Binder variants against a gammaproteobacterial KTSC domain-containing protein

Target, the KTSC domain-containing protein: MTSLISFNITKTFPMIVSGNSYTISFAENVDEFVIFVSNDSNGKQSKYHFDRDTASDFKHYHDEDLHNQVLEVIRSDIQNGIV

Starting minibinder: DELPVRVRRSGNAVIRDVRLFRSGLLSFTLGDDTEPTLVVIPNFDFDDEKLSRGRPRSFDVEDANGTPYTIIAHVRRRGSRLDVDLYAVRREDN

Backbone model:
Amino acid sequence: MTSLISFNITKTFPMIVSGNSYTISFAENVDEFVIFVSNDSNGKQSKYHFDRDTASDFKHYHDEDLHNQVLEVIRSDIQNGIV
Amino acid sequence: DELPVRVRRSGNAVIRDVRLFRSGLLSFTLGDDTEPTLVVIPNFDFDDEKLSRGRPRSFDVEDANGTPYTIIAHVRRRGSRLDVDLYAVRREDN
Repeated sequence: MTSLISFNITKTFPMIVSGNSYTISFAENVDEFVIFVSNDSNGKQSKYHFDRDTASDFKHYHDEDLHNQVLEVIRSDIQNGIV
Repeated sequence: DELPVRVRRSGNAVIRDVRLFRSGLLSFTLGDDTEPTLVVIPNFDFDDEKLSRGRPRSFDVEDANGTPYTIIAHVRRRGSRLDVDLYAVRREDN
């Protein structure tokens, strides 16, 4: 669910996977992050939710932004036909 | 054989009862599930010196209610035991 009250969009950019175009939006509120993935050709949307504590732990142990890892998950899910 | 692990639960689901076996079988319970979720870490070798340098792996799973998650898993060797880091990412499709 996209909720204008619950989430603030912080970044939007394209992703091309196997020649297909998607629009990626990062969003957040006080409790969690969401990545929206919209298929530009048919408008289908998926959301990937993870809380701030999860992202903080990932940064602490791996010195990396969890958003980047989830983008790789999104790419793989698209390639596998899940998204 | 079950391996000695240290584990952290994380994400939108309660990840409980994490167990890891020498074969690469990883077992954990999601949220209010009464049965464990089982995944296999491919090419798992406890004796491999490169184990701690491996990249996190992801597994697409569902809880008992059909809620889809991606579980991001990383295993690192710390002396005589393994650190297993699990991060839950919930997916919602429309």

All structures here are computer models, and the effects on binding are predicted from those models rather than measured.

1. Q: The starting design is the first template, meaning the best design so far. Its Gly11 backbone hydrogen-bonds to target Thr54, its Glu92 makes a salt bridge and a backbone hydrogen bond with target Lys47 and hydrogen-bonds to His49, and its Asp93 hydrogen-bonds to target Ser46. What happens to binding with Gly11→Tyr, Glu92→Ile and Asp93→Arg? A: It is predicted to drop sharply. The binder cannot be placed reliably on the target. Losing the salt bridge may contribute, but the three effects cannot be separated.

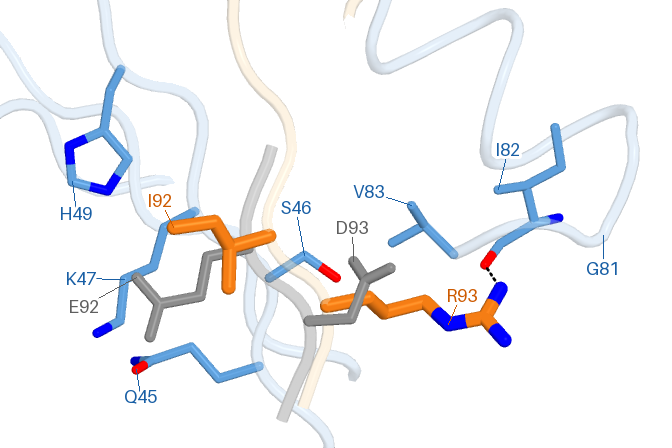
Glu92→Ile and Asp93→Arg near target Ser46, Lys47 and His49, with old side chains gray, new ones orange and target residues blue. These views use one predicted model apiece and draw its polar contacts as dashes; the text goes by what most predictions agree on, which may be fewer bonds.

2. Q: Binder Arg90 lies against target His49, and their backbones share a hydrogen bond. Does Arg90→Thr make the binder less effective? A: Yes, it is predicted to be much less effective. The backbone bond survives and binder Asp85 gains contact with target His62, but the packing against His49 disappears. Threonine is probably too short to cover the histidine ring as arginine can.

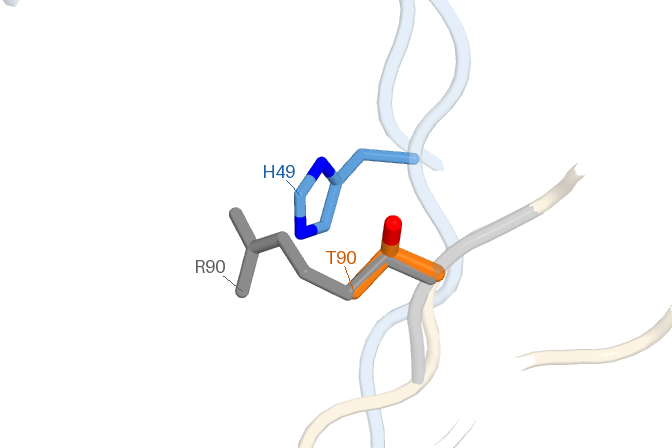
Arg90→Thr beside target His49.

3. Q: Binder Tyr87 nestles among target helix residues Thr54, Asp57, Phe58 and His62, and hydrogen-bonds to His62. Judged by predicted affinity, is the Tyr87→Met variant worth synthesizing? A: No, it is expected to bind far worse. The modelled complex is too uncertain to show what methionine touches. A flexible chain presumably cannot replace the broad ring and its hydroxyl.

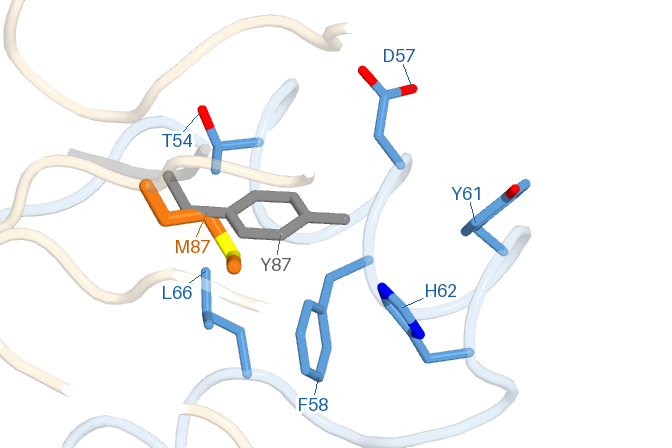
Tyr87→Met among target Thr54, Asp57, Phe58 and His62.

4. Q: Binder Ala88 only grazes target His49, Phe50 and Thr54, while binder Glu92 engages target Lys47 and His49, and binder Asp93 bonds to target Ser46. Could Ala88→Leu, Glu92→Lys and Asp93→Asn boost the computed affinity? A: No, they are predicted to reduce it greatly. No dependable bound arrangement emerges. Lysine would put a positive charge beside target Lys47, a plausible penalty, although the other changes may also hurt.

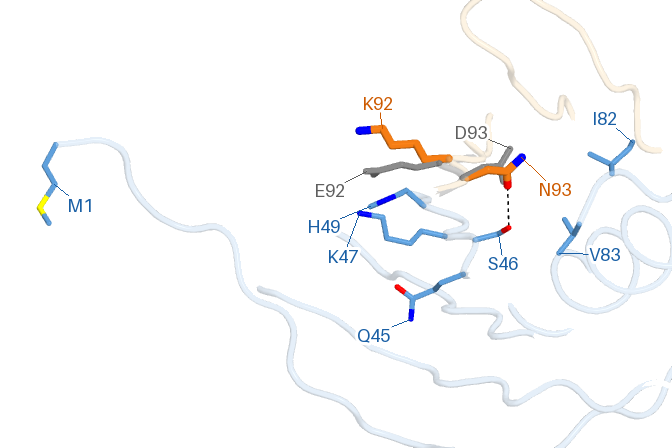
Glu92→Lys and Asp93→Asn near target Gln45, Ser46, Lys47 and His49.

5. Q: Binder Tyr87 both packs against the target helix and hydrogen-bonds to its His62. What happens to binding with Tyr87→Phe, which removes only the hydroxyl? A: It is expected to go down. The ring still meets target Thr54, Asp57, Phe58 and His62, but its hydrogen bond is gone. Binder His74 and Asp85 form their own bonds to His62, apparently without making up for the hydroxyl.

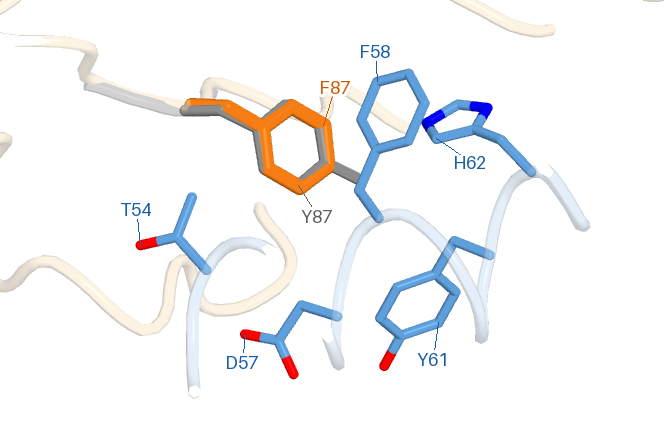
Tyr87→Phe with target Thr54, Asp57, Phe58, Tyr61 and His62.

6. Q: Binder Arg90 holds target His49 through packing and a backbone hydrogen bond. Does Arg90→Gln render the binder less effective? A: Yes, weaker binding is predicted. Glutamine keeps both contacts, while binder Ser10 and Pro56 now touch target Asp57 and Gln69, respectively. The retained packing may explain why glutamine costs less than threonine, and the remaining loss suggests that arginine's length or charge also matters.

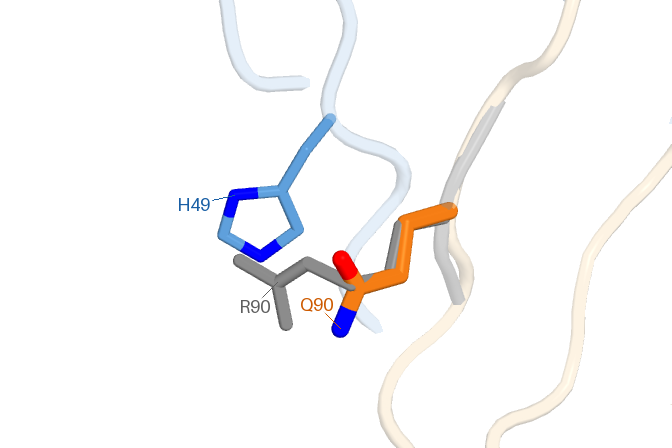
Arg90→Gln beside target His49.

7. Q: Binder Asp60 sits on a strand close to target Asp77, another negative charge. Is Asp60→Asn worth making if the goal is higher predicted affinity? A: Yes, it is expected to bind better. Asn60 hydrogen-bonds to Asp77. An amide of nearly the same size drops the charge and supplies a hydrogen-bond donor, probably turning repulsion into attraction. This variant becomes the template.

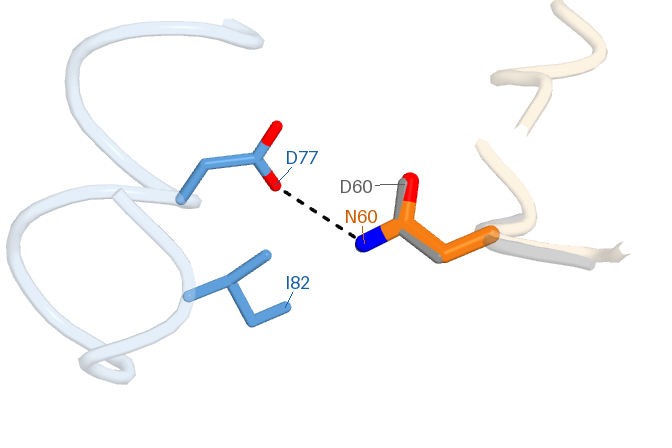
Asp60→Asn near target Asp77 and Ile82.

8. Q: Asn12, in a binder loop, makes only glancing contact with target Thr54 and Asp57. Could Asn12→Leu strengthen the modelled binding? A: Yes, a gain is predicted. Leu12 settles against target strand residues His49, Phe50 and Asp51, where burying its nonpolar side chain probably helps. Binder Ser10 also gains packing against target Thr54 and binder Asp85 bonds to target His62, though binder Val89 loses touch with target Val70. Leu12 joins Asn60 in the template.

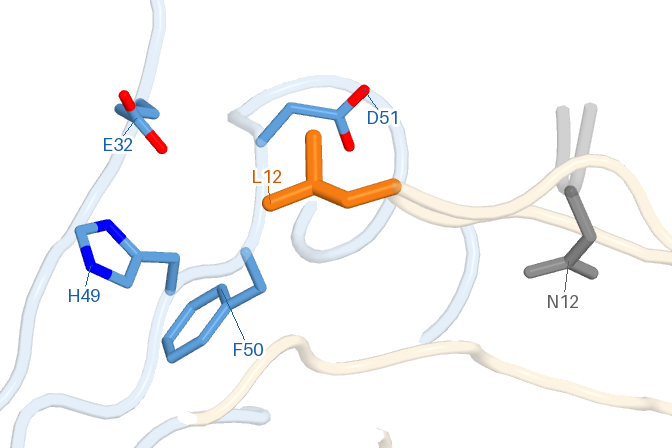
Asn12→Leu near target Glu32, His49, Phe50 and Asp51, with the old binder overlaid on the new pose.

9. Q: Binder Ser10 now touches target Thr54 and hydrogen-bonds to Asp57. Binder Leu12 covers target His49, Phe50 and Asp51, and binder Glu92 keeps its salt bridge to target Lys47. How does binding respond to Ser10→Asn, Leu12→Phe and Glu92→Lys? A: It is predicted to fall steeply. The binder's position is too uncertain for contacts to be assigned. The charge reversal shared with trial 4 is a suspect, but neither trial isolates it.

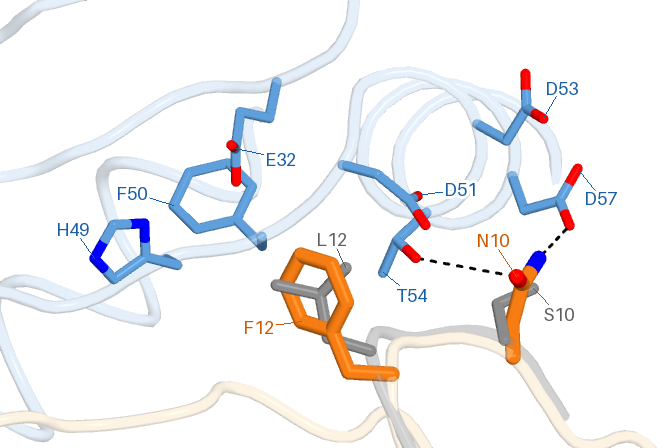
Leu12→Phe and Ser10→Asn near target His49, Phe50, Asp51, Thr54 and Asp57.

10. Q: The binder's Gly11 backbone bonds to target Thr54, its Ile72 touches target Gln69, and its Arg76 hydrogen-bonds to the backbone of target Tyr61. Do Gly11→Glu, Ile72→Val and Arg76→Gln make it less effective? A: Yes, the predicted loss is large. Val72 still reaches Gln69, but Glu11 and Gln76 find no lasting partner. Binder Ser10 loses its contacts and Leu12 leaves target His49. Disruption around position 11 may contribute, and the losses seem to outweigh a new salt bridge from binder Arg9 to target Asp57 and renewed contact between binder Val89 and target Val70.

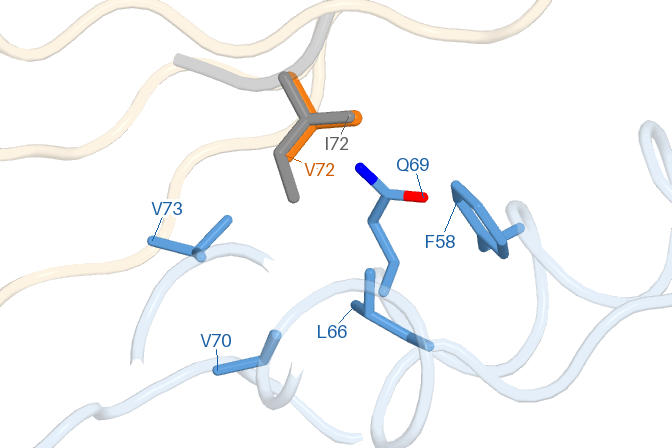
Ile72→Val with target Phe58, Leu66, Gln69, Val70 and Val73.

11. Q: Binder Asn60 hydrogen-bonds to target Asp77. Does its computed affinity make the Asn60→His variant worth synthesizing? A: No, it is predicted to bind more weakly. Histidine gives up that bond and leans on target Ile82, while binder His74 gains a hydrogen bond to target His62. The smaller amide seems better placed to serve Asp77, and the template keeps it.

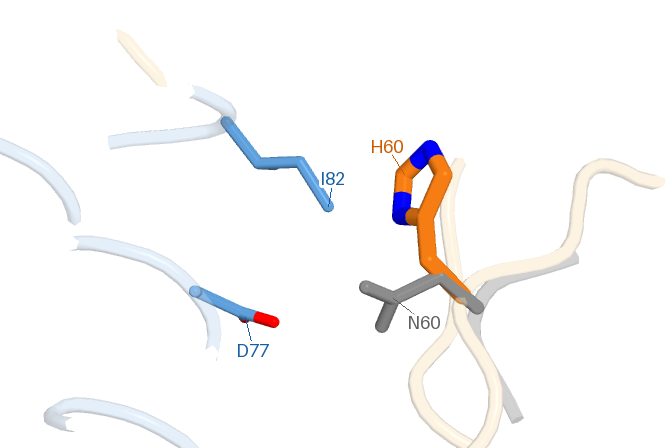
Asn60→His near target Asp77 and Ile82.

12. Q: With Leu12 and Asn60 in the template, binder Tyr87 still lies on the target helix and bonds to its His62. Could Tyr87→Phe raise the predicted affinity in this setting? A: No, it is expected to lower it greatly. The ring keeps its packing and adds target Tyr61, and binder His74 bonds to His62, but binder residues 87 and 85 both lose their bonds to that histidine. Losing the Asp85 bond as well may explain the heavier penalty than in trial 5.

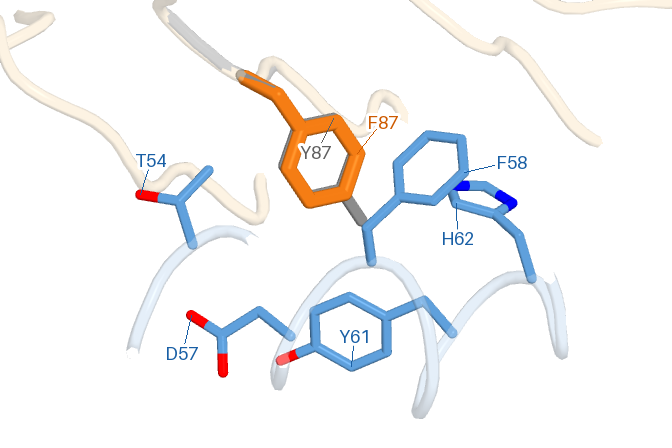
Tyr87→Phe among target Thr54, Asp57, Phe58, Tyr61 and His62.

13. Q: Binder Leu12 rests on target His49, Phe50 and Asp51. What happens to binding in the Leu12→Ser variant? A: It is predicted to go far down. Serine merely brushes target Thr54. Hydrogen bonds from binder Ser10 to target Asp57 and from binder Asp85 to target His62 vanish, although binder Val89 regains target Val70. Like the original asparagine, a small polar residue appears unable to cover the patch that leucine occupies.

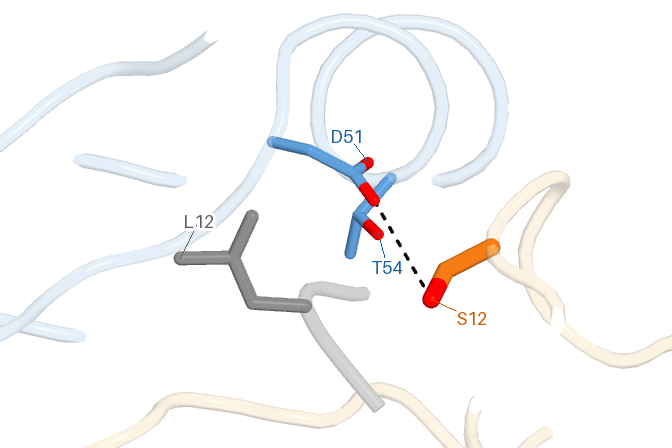
Leu12→Ser near target Asp51 and Thr54, with the old binder overlaid on the new pose.

14. Q: Binder Ser10 contacts target Thr54 and Asp57, binder Ile72 meets target Gln69, and binder His74 lies against target His62. Do Ser10→Leu, Ile72→Tyr and His74→Trp leave the binder less effective? A: Yes, it is expected to bind far more weakly. Modelling yields no trustworthy complex. All three replacements are larger and may crowd the target's helices, though none can be singled out.

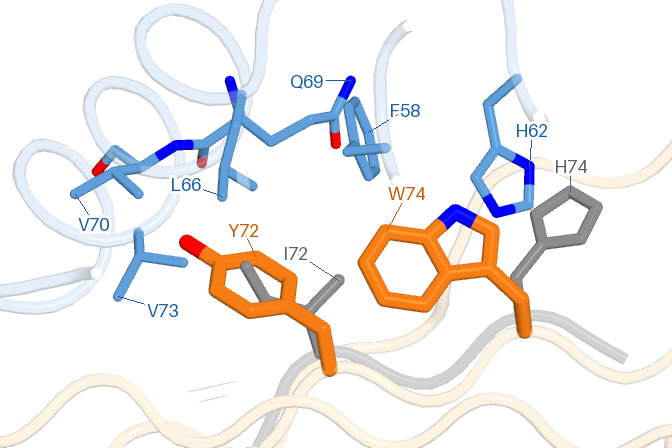
Ile72→Tyr and His74→Trp near target Phe58, His62, Gln69 and Val73.

15. Q: Arg8, on the binder's first strand, lies against target Tyr61. Going by predicted binding, is Arg8→Glu worth making? A: No, it is expected to bind less well. Glu8 has no consistent target contact, binder Ser10 loses target Thr54 and Asp57, and binder Leu12 loses target His49, while binder Val89 recovers target Val70. A long cationic side chain likely suits the aromatic ring better than a shorter anionic one.

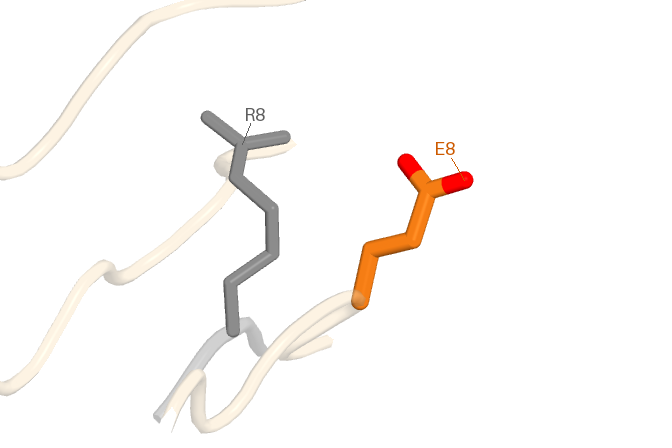
Arg8→Glu, with the old binder overlaid on the new pose.

16. Q: Binder Thr70 touches target Val73, whereas binder Val40 and Glu62 make no sustained contact with the target. Could Val40→Gln, Glu62→Val and Thr70→Val boost the computed affinity? A: Yes, they are predicted to boost it. Gln40 and Val62 still lack steady partners, but binder Val70 reaches target Tyr48 as well as Val73. Trading a hydroxyl for a methyl plausibly suits this nonpolar patch, although the other two changes may contribute. All three enter the template.

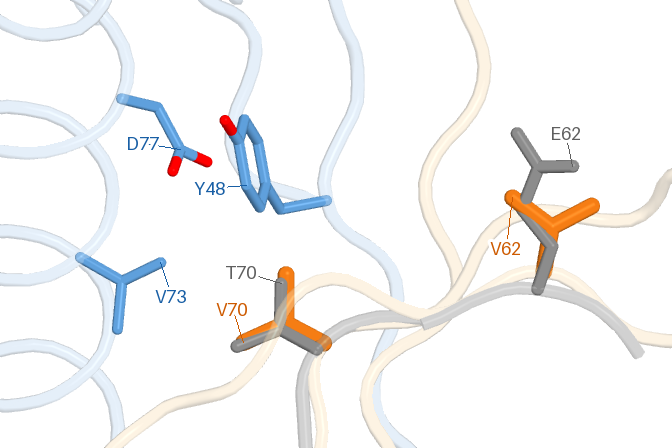
Thr70→Val and Glu62→Val near target Tyr48, Val73 and Asp77.

The best design overall carries Asn12→Leu, Val40→Gln, Asp60→Asn, Glu62→Val and Thr70→Val. Its interface is modelled with confidence, and it is predicted to bind far better than the starting design.

Final sequence: DELPVRVRRSGLAVIRDVRLFRSGLLSFTLGDDTEPTLVQIPNFDFDDEKLSRGRPRSFNVVDANGTPYVIIAHVRRRGSRLDVDLYAVRREDN

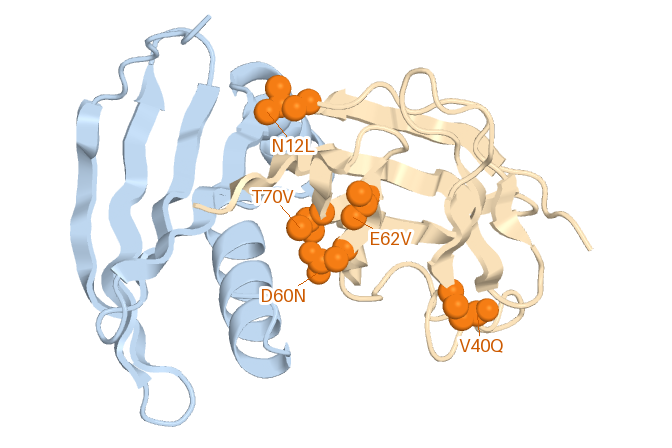
The whole final complex, with the target pale blue, the binder pale orange and side chains that differ from the start as orange spheres.

The predictions favor a binder whose last strand and tail pair with the target's strand, through backbone bonds from binder Arg90, Glu92 and Asn94 to target His49, Lys47 and Gln45, respectively. At binder position 90 they prefer arginine, which covers His49 and, in the final model, forms a salt bridge with target Glu32. At position 87 they prefer tyrosine, with a ring for the target helix and a hydroxyl for its His62.

Around this core, they favor nonpolar leucine at binder position 12 against target His49 and Phe50, neutral asparagine at 60 facing target Asp77, and arginine at 8 on target Tyr61. Valine at binder position 70 and glutamate at 92 also look suitable, though that evidence comes only from combined changes.

The predictions argue against an acid at binder position 8 or 60, a small polar residue at 12, a shorter side chain at 90, or losing the hydroxyl at 87. More tentatively, they discourage replacing binder Gly11, placing lysine opposite target Lys47, or enlarging binder positions 10, 72 and 74 together.